The binder covered a patch of a virion structural protein made of several β-strands, a short stretch of helix and neighbouring loops. Much of this surface was hydrophobic, with charged side chains scattered among the nonpolar ones. The binder was a nanobody (VHH), whose three variable loops are called CDR1, CDR2 and CDR3.

Target sequence: MSNAPFDHRLVIERLRAIVPVLRDVGTAADFKAVQRLPDFPTPAAYVLLAEEAGEPKATGNSSGTARQRVGVIFGVVLAVRSYRYAQLADAADDLQSILDQVRGALVGWVPDLNLARGVQFVTGKVLDSDDTTLLWGEIYSTQHSIGRSQ

Starting nanobody sequence: EVQLVESGGGLVQPGGSLRLSCAASGFSEGPGVQSWVRQAPGKGLEWIGVIGVFGTTRYNPSLKSLVTISRDNSKNTLYLQMNSLRAEDTATYYCARSKSIDFRSLVITEDIWGQGTTVTVSS

Computed backbone of the complex, before any changes:
Amino acid sequence: MSNAPFDHRLVIERLRAIVPVLRDVGTAADFKAVQRLPDFPTPAAYVLLAEEAGEPKATGNSSGTARQRVGVIFGVVLAVRSYRYAQLADAADDLQSILDQVRGALVGWVPDLNLARGVQFVTGKVLDSDDTTLLWGEIYSTQHSIGRSQ
Amino acid sequence: EVQLVESGGGLVQPGGSLRLSCAASGFSEGPGVQSWVRQAPGKGLEWIGVIGVFGTTRYNPSLKSLVTISRDNSKNTLYLQMNSLRAEDTATYYCARSKSIDFRSLVITEDIWGQGTTVTVSS
């Protein structure tokens, strides 16, 4: 059992396995390394751990076995070909197709057997776009537990 | 606590130009998705335009020739340049920052609106 922050690499591994059309699935550091919109590989995804917050419990179990649920917010940024440019490119790079596959991979998925519930979609929006690249951000929530086992 | 404060409004003659500012305070934040919106007296909200996290702008087609949005990230300030102003451009102008992940600070921000600045175009 780990008391470490939620391991966003589980999300990266899930996306690589379930959404193979993604040329790249990276981290916040990989996202920050890109200096200009046209420089993104497309289609690509970038996963960030954004926030954790402890959830109050109504009552504990017997002492020694209590664990605290921790709410987790993470982001997935998608770099895809712009809609205008996509009319000239492979339909597999289309934003709707990529979003369908990413949401299909994540919504309802339980990343760890110790989680109380699966991943939930929170919101999505365009972060930027130019003639070649559309950058779309998604926010998801999940939870995990910390504290004593046994 | 994050606040957005618009400034630069006032009285201007028809055909004139005006630059509005929107200063962010309360934290150091990287660029986000930011917008300008206006509300003429007795009317609903009208979207003016948006600037993305990498600086690409998009505009309401009916206003595109009259306005320019820009941002100075070092000053946490958003700008709206308006030209060839007409009486129908009289309105309260608001800046907004949409709920988003801030990818430089890795902080989720809530939807935030300024209090508005009033522009009156009158001869």

All structures and outcomes here were computed rather than measured, with each change in binding reflecting how a structure prediction model rated the variant's interface. Each variant was made from, and compared with, the parent sequence, meaning the best design up to that point. Residues are numbered sequentially along each chain, without an antibody numbering scheme.

## Variant 1: F54L/S100Y

F54L in CDR2 and S100Y in CDR3 left predicted binding essentially unchanged. Neither the starting design nor this variant could be placed reliably on the target, so there were no trustworthy contacts to compare. The starting design remained the parent sequence.

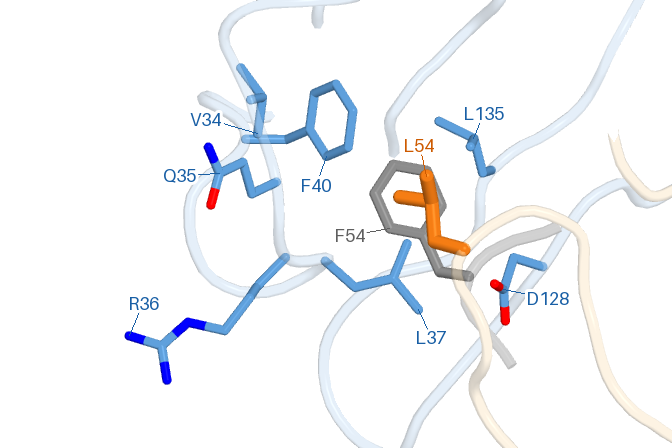
F54L near target residues Q35, L37, F40 and L135, with the old side chain in gray, the new one in orange and the target's residues in blue. Dashes in these pictures mark polar contacts in a single prediction; the discussion ignores those that don't recur across predictions.

## Variant 2: S98E/S100F

With S98E/S100F in CDR3, the modelled interface improved. The nanobody now took a defined position, with E98 forming a salt bridge to target K125 and F100 lying against target K125, L127, G137, E138 and I139. Glycine has no side chain, so G137 plausibly left a hollow that suited a flat ring. This variant could not separate the two contributions, and both mutations were carried forward.

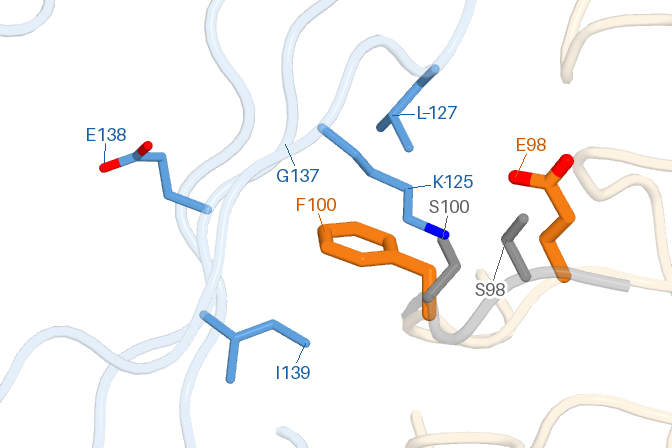
S98E and S100F with target residues K125, L127, G137, E138 and I139.

## Variant 3: V107K

V107K in CDR3 increased predicted affinity greatly. The valine had only grazed target A50, and the lysine did little more, brushing A50 and E51. Elsewhere, binder I108 gained contact with E51, and F100 exchanged target K125 for V77. A positive charge near the acidic E51 may have helped the loop settle, but such light contacts did not explain the size of the gain. K107 joined the parent sequence.

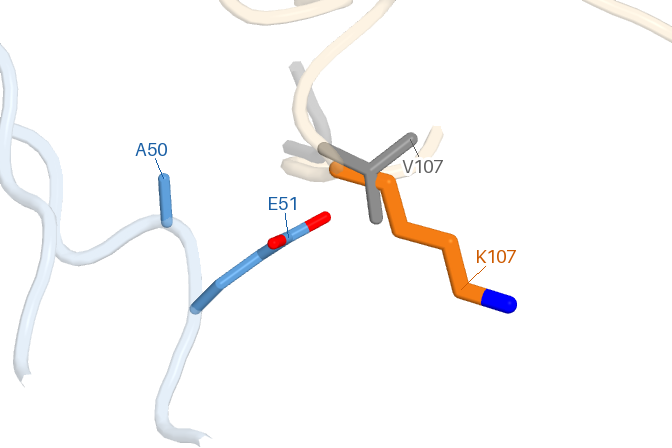
V107K beside target residues A50 and E51.

## Variant 4: E98D/K99G

The CDR3 pair E98D/K99G scored above the parent sequence. The shorter D98 gave up the salt bridge and scarcely reached target K125, while G99 preserved the backbone hydrogen bond to that residue. The contacts offered no clear reason for the gain, although removing a positive charge near K125 or freeing the backbone might have helped. Both mutations were kept.

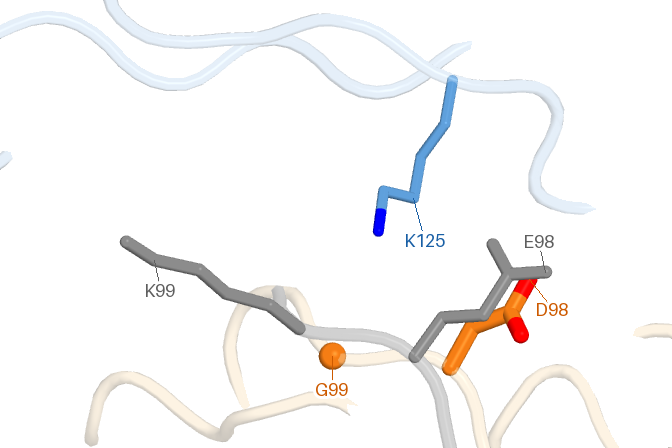
E98D and K99G next to target K125.

## Variant 5: F54W/F100V

Predicted binding was far weaker with F54W/F100V, and the nanobody no longer had a reliable placement. In the parent sequence, F54 had nestled among target F31, Q35, R36, L37, F40 and L135, while F100 had covered the strands around G137. Tryptophan may have been too large for the first site, or valine too small for the second.

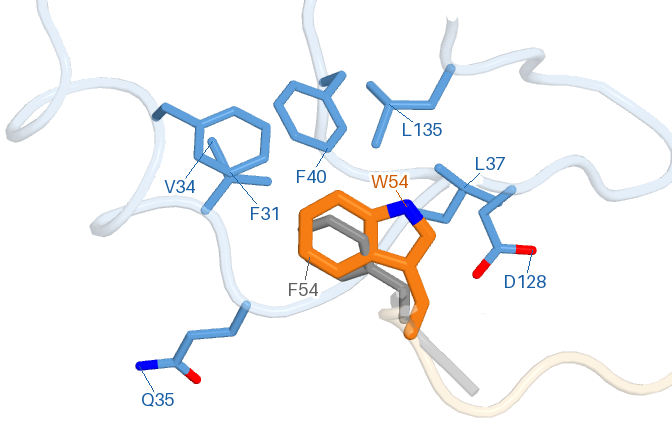
F54W, with the variant laid onto the parent sequence's pose, among target residues F31, L37, F40 and L135.

## Variant 6: F100L

F100L alone made the modelled interface deteriorate sharply. Leucine still touched target L127, G137 and I139 and added K125, but it lost V77 and E138. Backbone hydrogen bonds from binder T56 to target D128 and from binder I108 to target E51 also disappeared. Hydrophobicity was apparently not enough here without the ring's breadth and reach.

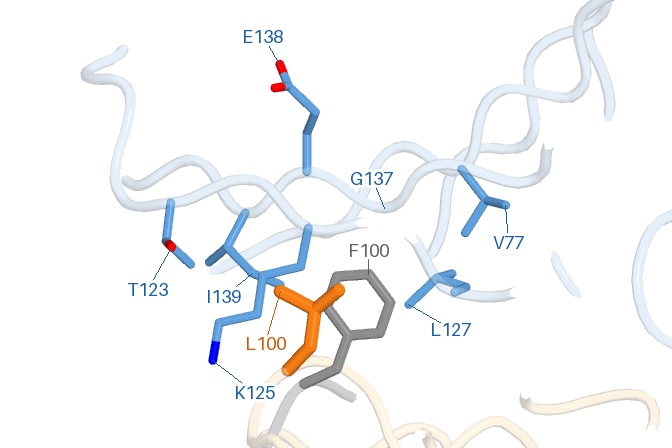
F100L with target residues V77, K125, L127, G137 and I139.

## Variant 7: F100S

F100S, which restored the starting residue, scored far below the parent sequence. The small polar serine lost the ring's packing and only skimmed target K125, and neighbouring I101 came away from target A50. Because the other accepted mutations were still present, this variant showed that they could not compensate for the missing phenylalanine.

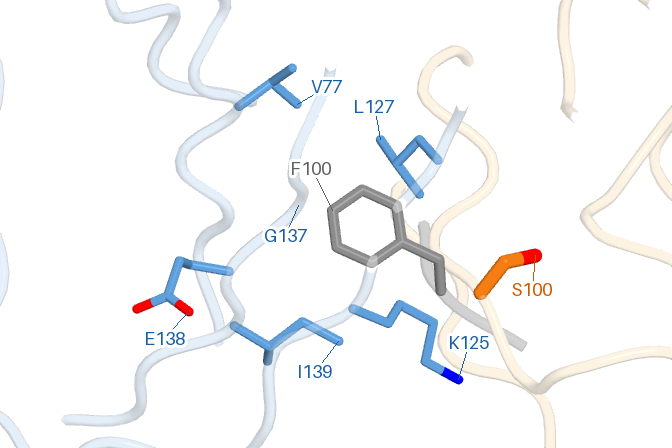
F100S with target residues V77, K125, L127 and I139.

## Variant 8: I101D

Predicted affinity decreased steeply with I101D in CDR3. Isoleucine had rested on target A50 and I139, whereas aspartate found no lasting partner, and binder F100 lost target V77 and E138. A salt bridge appeared between binder D98 and target K125 without rescuing the design. Burying a carboxylate against nonpolar side chains is costly, which probably kept aspartate out of this site.

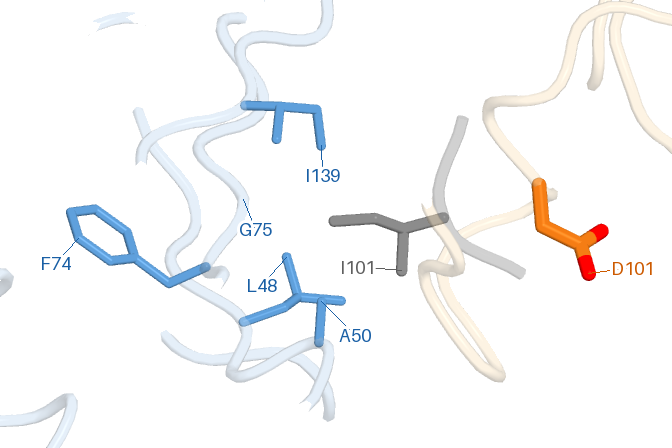
I101D near target residues L48, A50 and I139.

## Variant 9: G55A/I101L

G55A in CDR2, combined with I101L in CDR3, weakened predicted binding. A55 retained the backbone hydrogen bond to target D128, while L101 held on to target A50 but lost I139. Leucine and isoleucine have the same size but branch at different carbons, so shape may have mattered at position 101. A cost from the alanine could not be excluded.

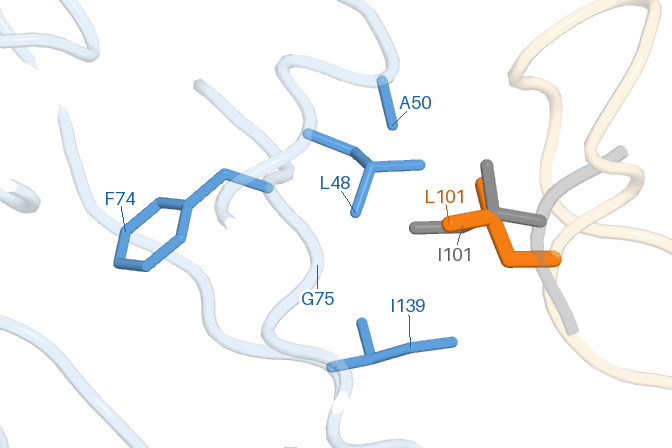
I101L near target residues L48, A50 and I139.

## Variant 10: V33E/V53W

The modelled interface deteriorated markedly with V33E in CDR1 and V53W in CDR2. Both valines had leaned on target L127. E33 still did so and also reached V126, whereas W53 kept its backbone hydrogen bonds to L127 and D128 but lost the packing. Either a charge beside the target leucine or the bulk of tryptophan could have been responsible.

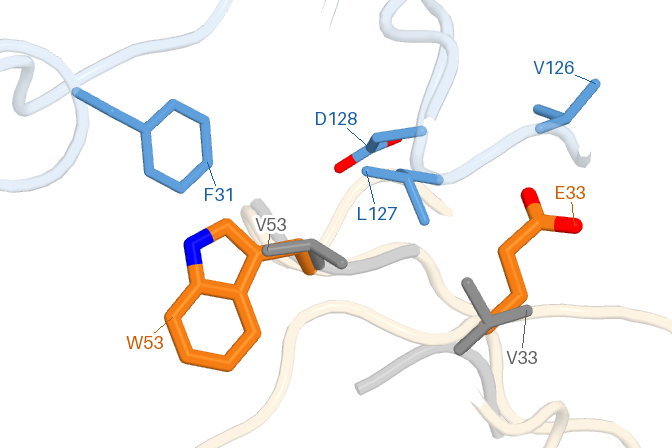
V33E and V53W with target residues F31, V126, L127 and D128.

## Variant 11: G52N

G52N in CDR2 scored far below the parent sequence and left no dependable model of the complex. Glycine had made only faint contact with target L127 and D128, but it lay just before the binder residues that hydrogen-bonded to this strand. A side chain there probably crowded the approach or altered the loop's conformation.

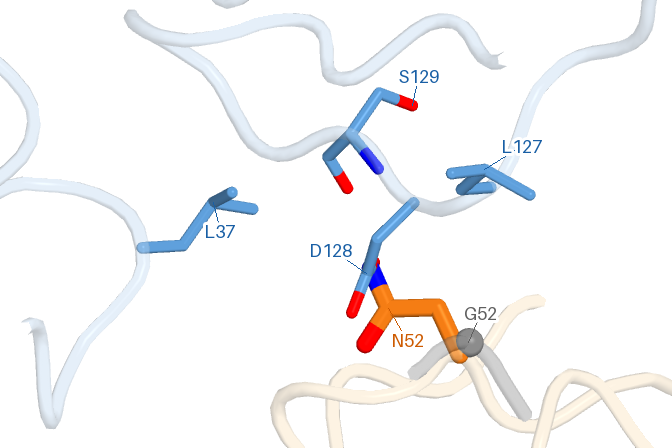
G52N, with the variant laid onto the parent sequence's pose, near target residues L37, L127, D128 and S129.

## Variant 12: F100Y/I101F

With F100Y/I101F, predicted binding became much weaker. Y100 moved to target T123 and K125, while F101 took over much of the vacated site, contacting V77, L127, G137 and I139 as well as L48. Binder I108 lost its packing against target A50 and E51. Filling the hollow from the neighbouring position seemed to shift the loop, though neither mutation could be blamed alone.

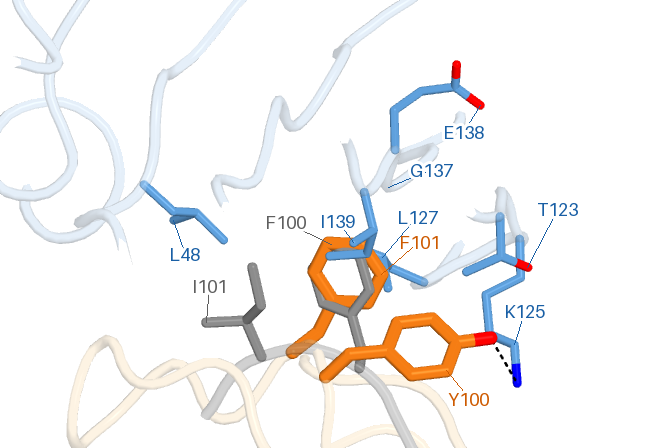
F100Y and I101F among target residues L48, T123, K125, L127 and I139.

## Variant 13: F100G

F100G brought a large decrease in predicted affinity. Only a marginal contact with target I139 survived at this position, and binder I108 lost both its packing against target A50 and its backbone hydrogen bond to E51. Leucine and serine had cost that same bond, suggesting that the ring also helped position the rest of CDR3.

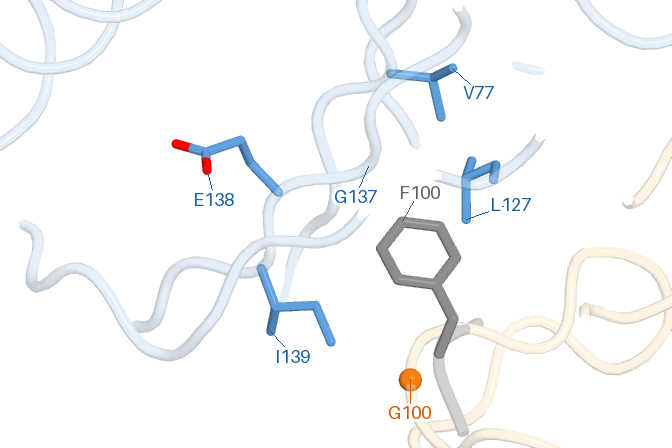
F100G with target residues V77, L127, G137, E138 and I139.

## Variant 14: K107R/D111N

K107R/D111N in CDR3 scored about level with the parent sequence and was not carried forward. Arginine kept the positive charge but made no persistent target contact. Asparagine replaced the D111 salt bridge to target K125 with a glancing touch. Unless the two effects cancelled, that bridge contributed little, as is common for ion pairs exposed to water.

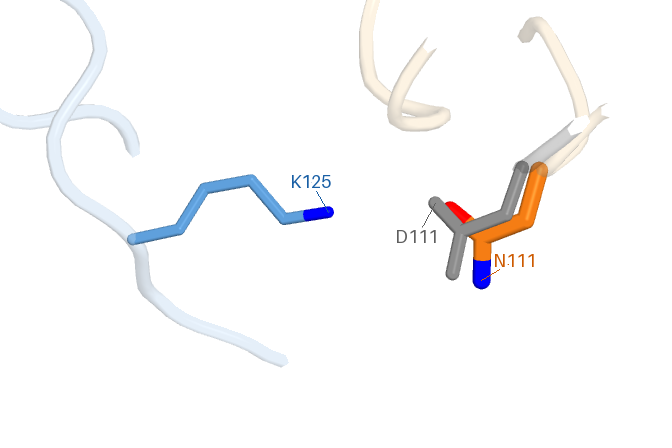
D111N beside target K125.

## Variant 15: F103H/K107H

F103H/K107H in CDR3 caused a severe deterioration of the modelled interface. F103 had lain against target F31 and L48, but the more polar histidine hardly reached F31. H107 lost the lysine's light contacts and would be mostly uncharged at neutral pH. Binder G99 also lost its backbone hydrogen bond to target K125. Poorer packing and the missing charge could both have contributed.

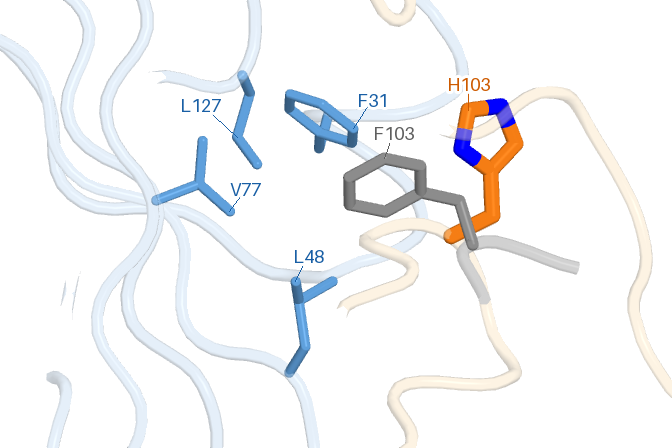
F103H with target residues F31, L48, V77 and L127.

## Variant 16: F54Y/F103V

Predicted binding was much weaker for F54Y/F103V. Y54 stayed in its pocket and added a hydrogen bond to the backbone of target V34, while V103 contacted target K32 and L48. However, both positions lost target F31. The new hydrogen bond may have been a poor exchange for that aromatic packing, but the two mutations were not tested separately.

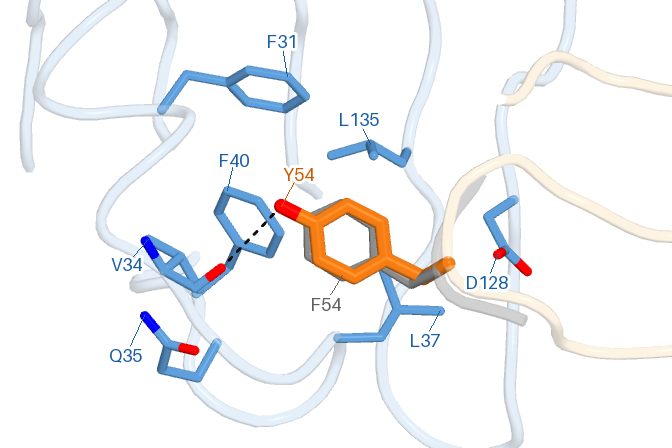
F54Y among target residues F31, V34, L37, F40 and L135.

## Variant 17: I108S

After I108S in CDR3, predicted affinity decreased sharply. Isoleucine had covered target A50, E51 and I73 and made a backbone hydrogen bond to E51, and serine maintained none of this. Binder I101 and G99 also lost contacts, so the hydrophobic side chain probably anchored more of the loop than its own position.

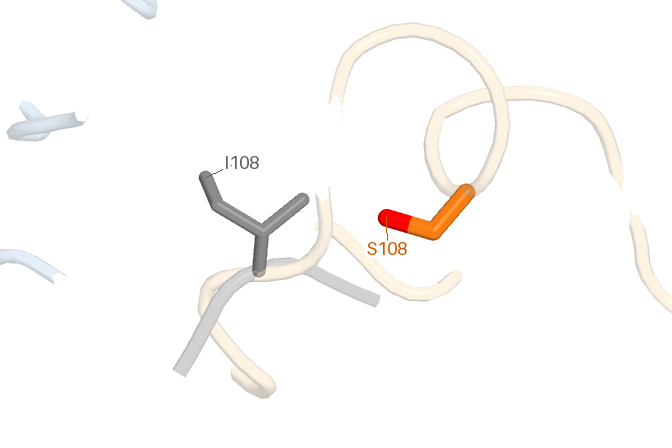
I108S, with the old binder laid onto the new pose and no target residue close enough to be drawn.

## Variant 18: V33L/I108Y

V33L/I108Y scored below the parent sequence. L33 kept target L127 and added K125. Y108 retained target I73 and reached I139, but lost A50 and E51, including the backbone hydrogen bond. Tyrosine may have preserved part of the anchoring that serine had lost, although the effect of V33L was not isolated.

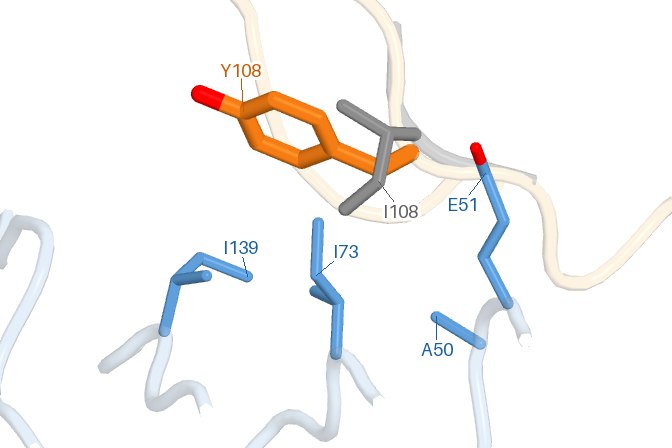
I108Y with target residues A50, E51, I73 and I139.

## The best design

The best design overall was variant 4, which differed from the start by S98D/K99G/S100F/V107K. Its predicted binding was far stronger than that of the starting design, and its interface was modelled with confidence.

Final nanobody sequence: EVQLVESGGGLVQPGGSLRLSCAASGFSEGPGVQSWVRQAPGKGLEWIGVIGVFGTTRYNPSLKSLVTISRDNSKNTLYLQMNSLRAEDTATYYCARDGFIDFRSLKITEDIWGQGTTVTVSS

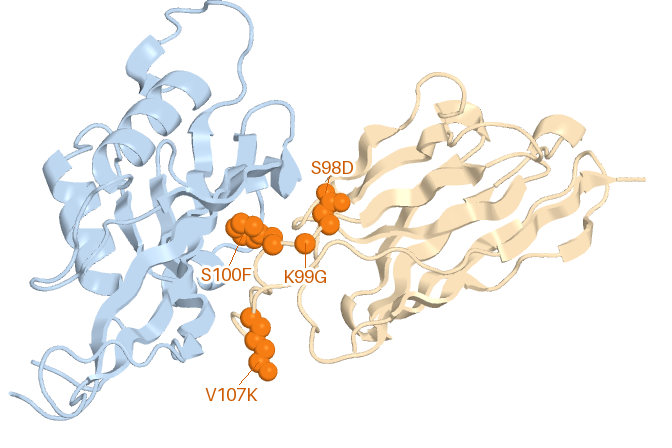
The whole final complex, with the target in pale blue, the binder in pale orange and the side chains that differ from the start as orange spheres.

## What the predictions favored

The predictions favored well-fitted hydrophobic side chains in CDR3. Position 100 preferred phenylalanine, spanning target V77, L127 and G137 to I139, over leucine, serine or glycine. Isoleucine suited position 101, against target A50 and I139, and position 108, against A50, E51 and I73. F103 added packing against target F31 and L48. At position 107, lysine was strongly favored over valine despite little direct contact, and arginine appeared acceptable.

In CDR2, the favored arrangement was glycine at 52, followed by backbone hydrogen bonds from residues 53 to 56 to target D128, with F54 in the pocket lined by target F31, L37, F40 and L135. Binder V33 and V53 rested on target L127. The side-chain preferences at 33, 53, 54, 55 and 103 were less certain, because these positions changed only alongside others.

Salt bridges to target K125 seemed dispensable and did not make up for lost packing. The predictions argued against shrinking F100, putting charged or small polar residues in place of the hydrophobic anchors, and adding bulk where CDR2 approached the target strand.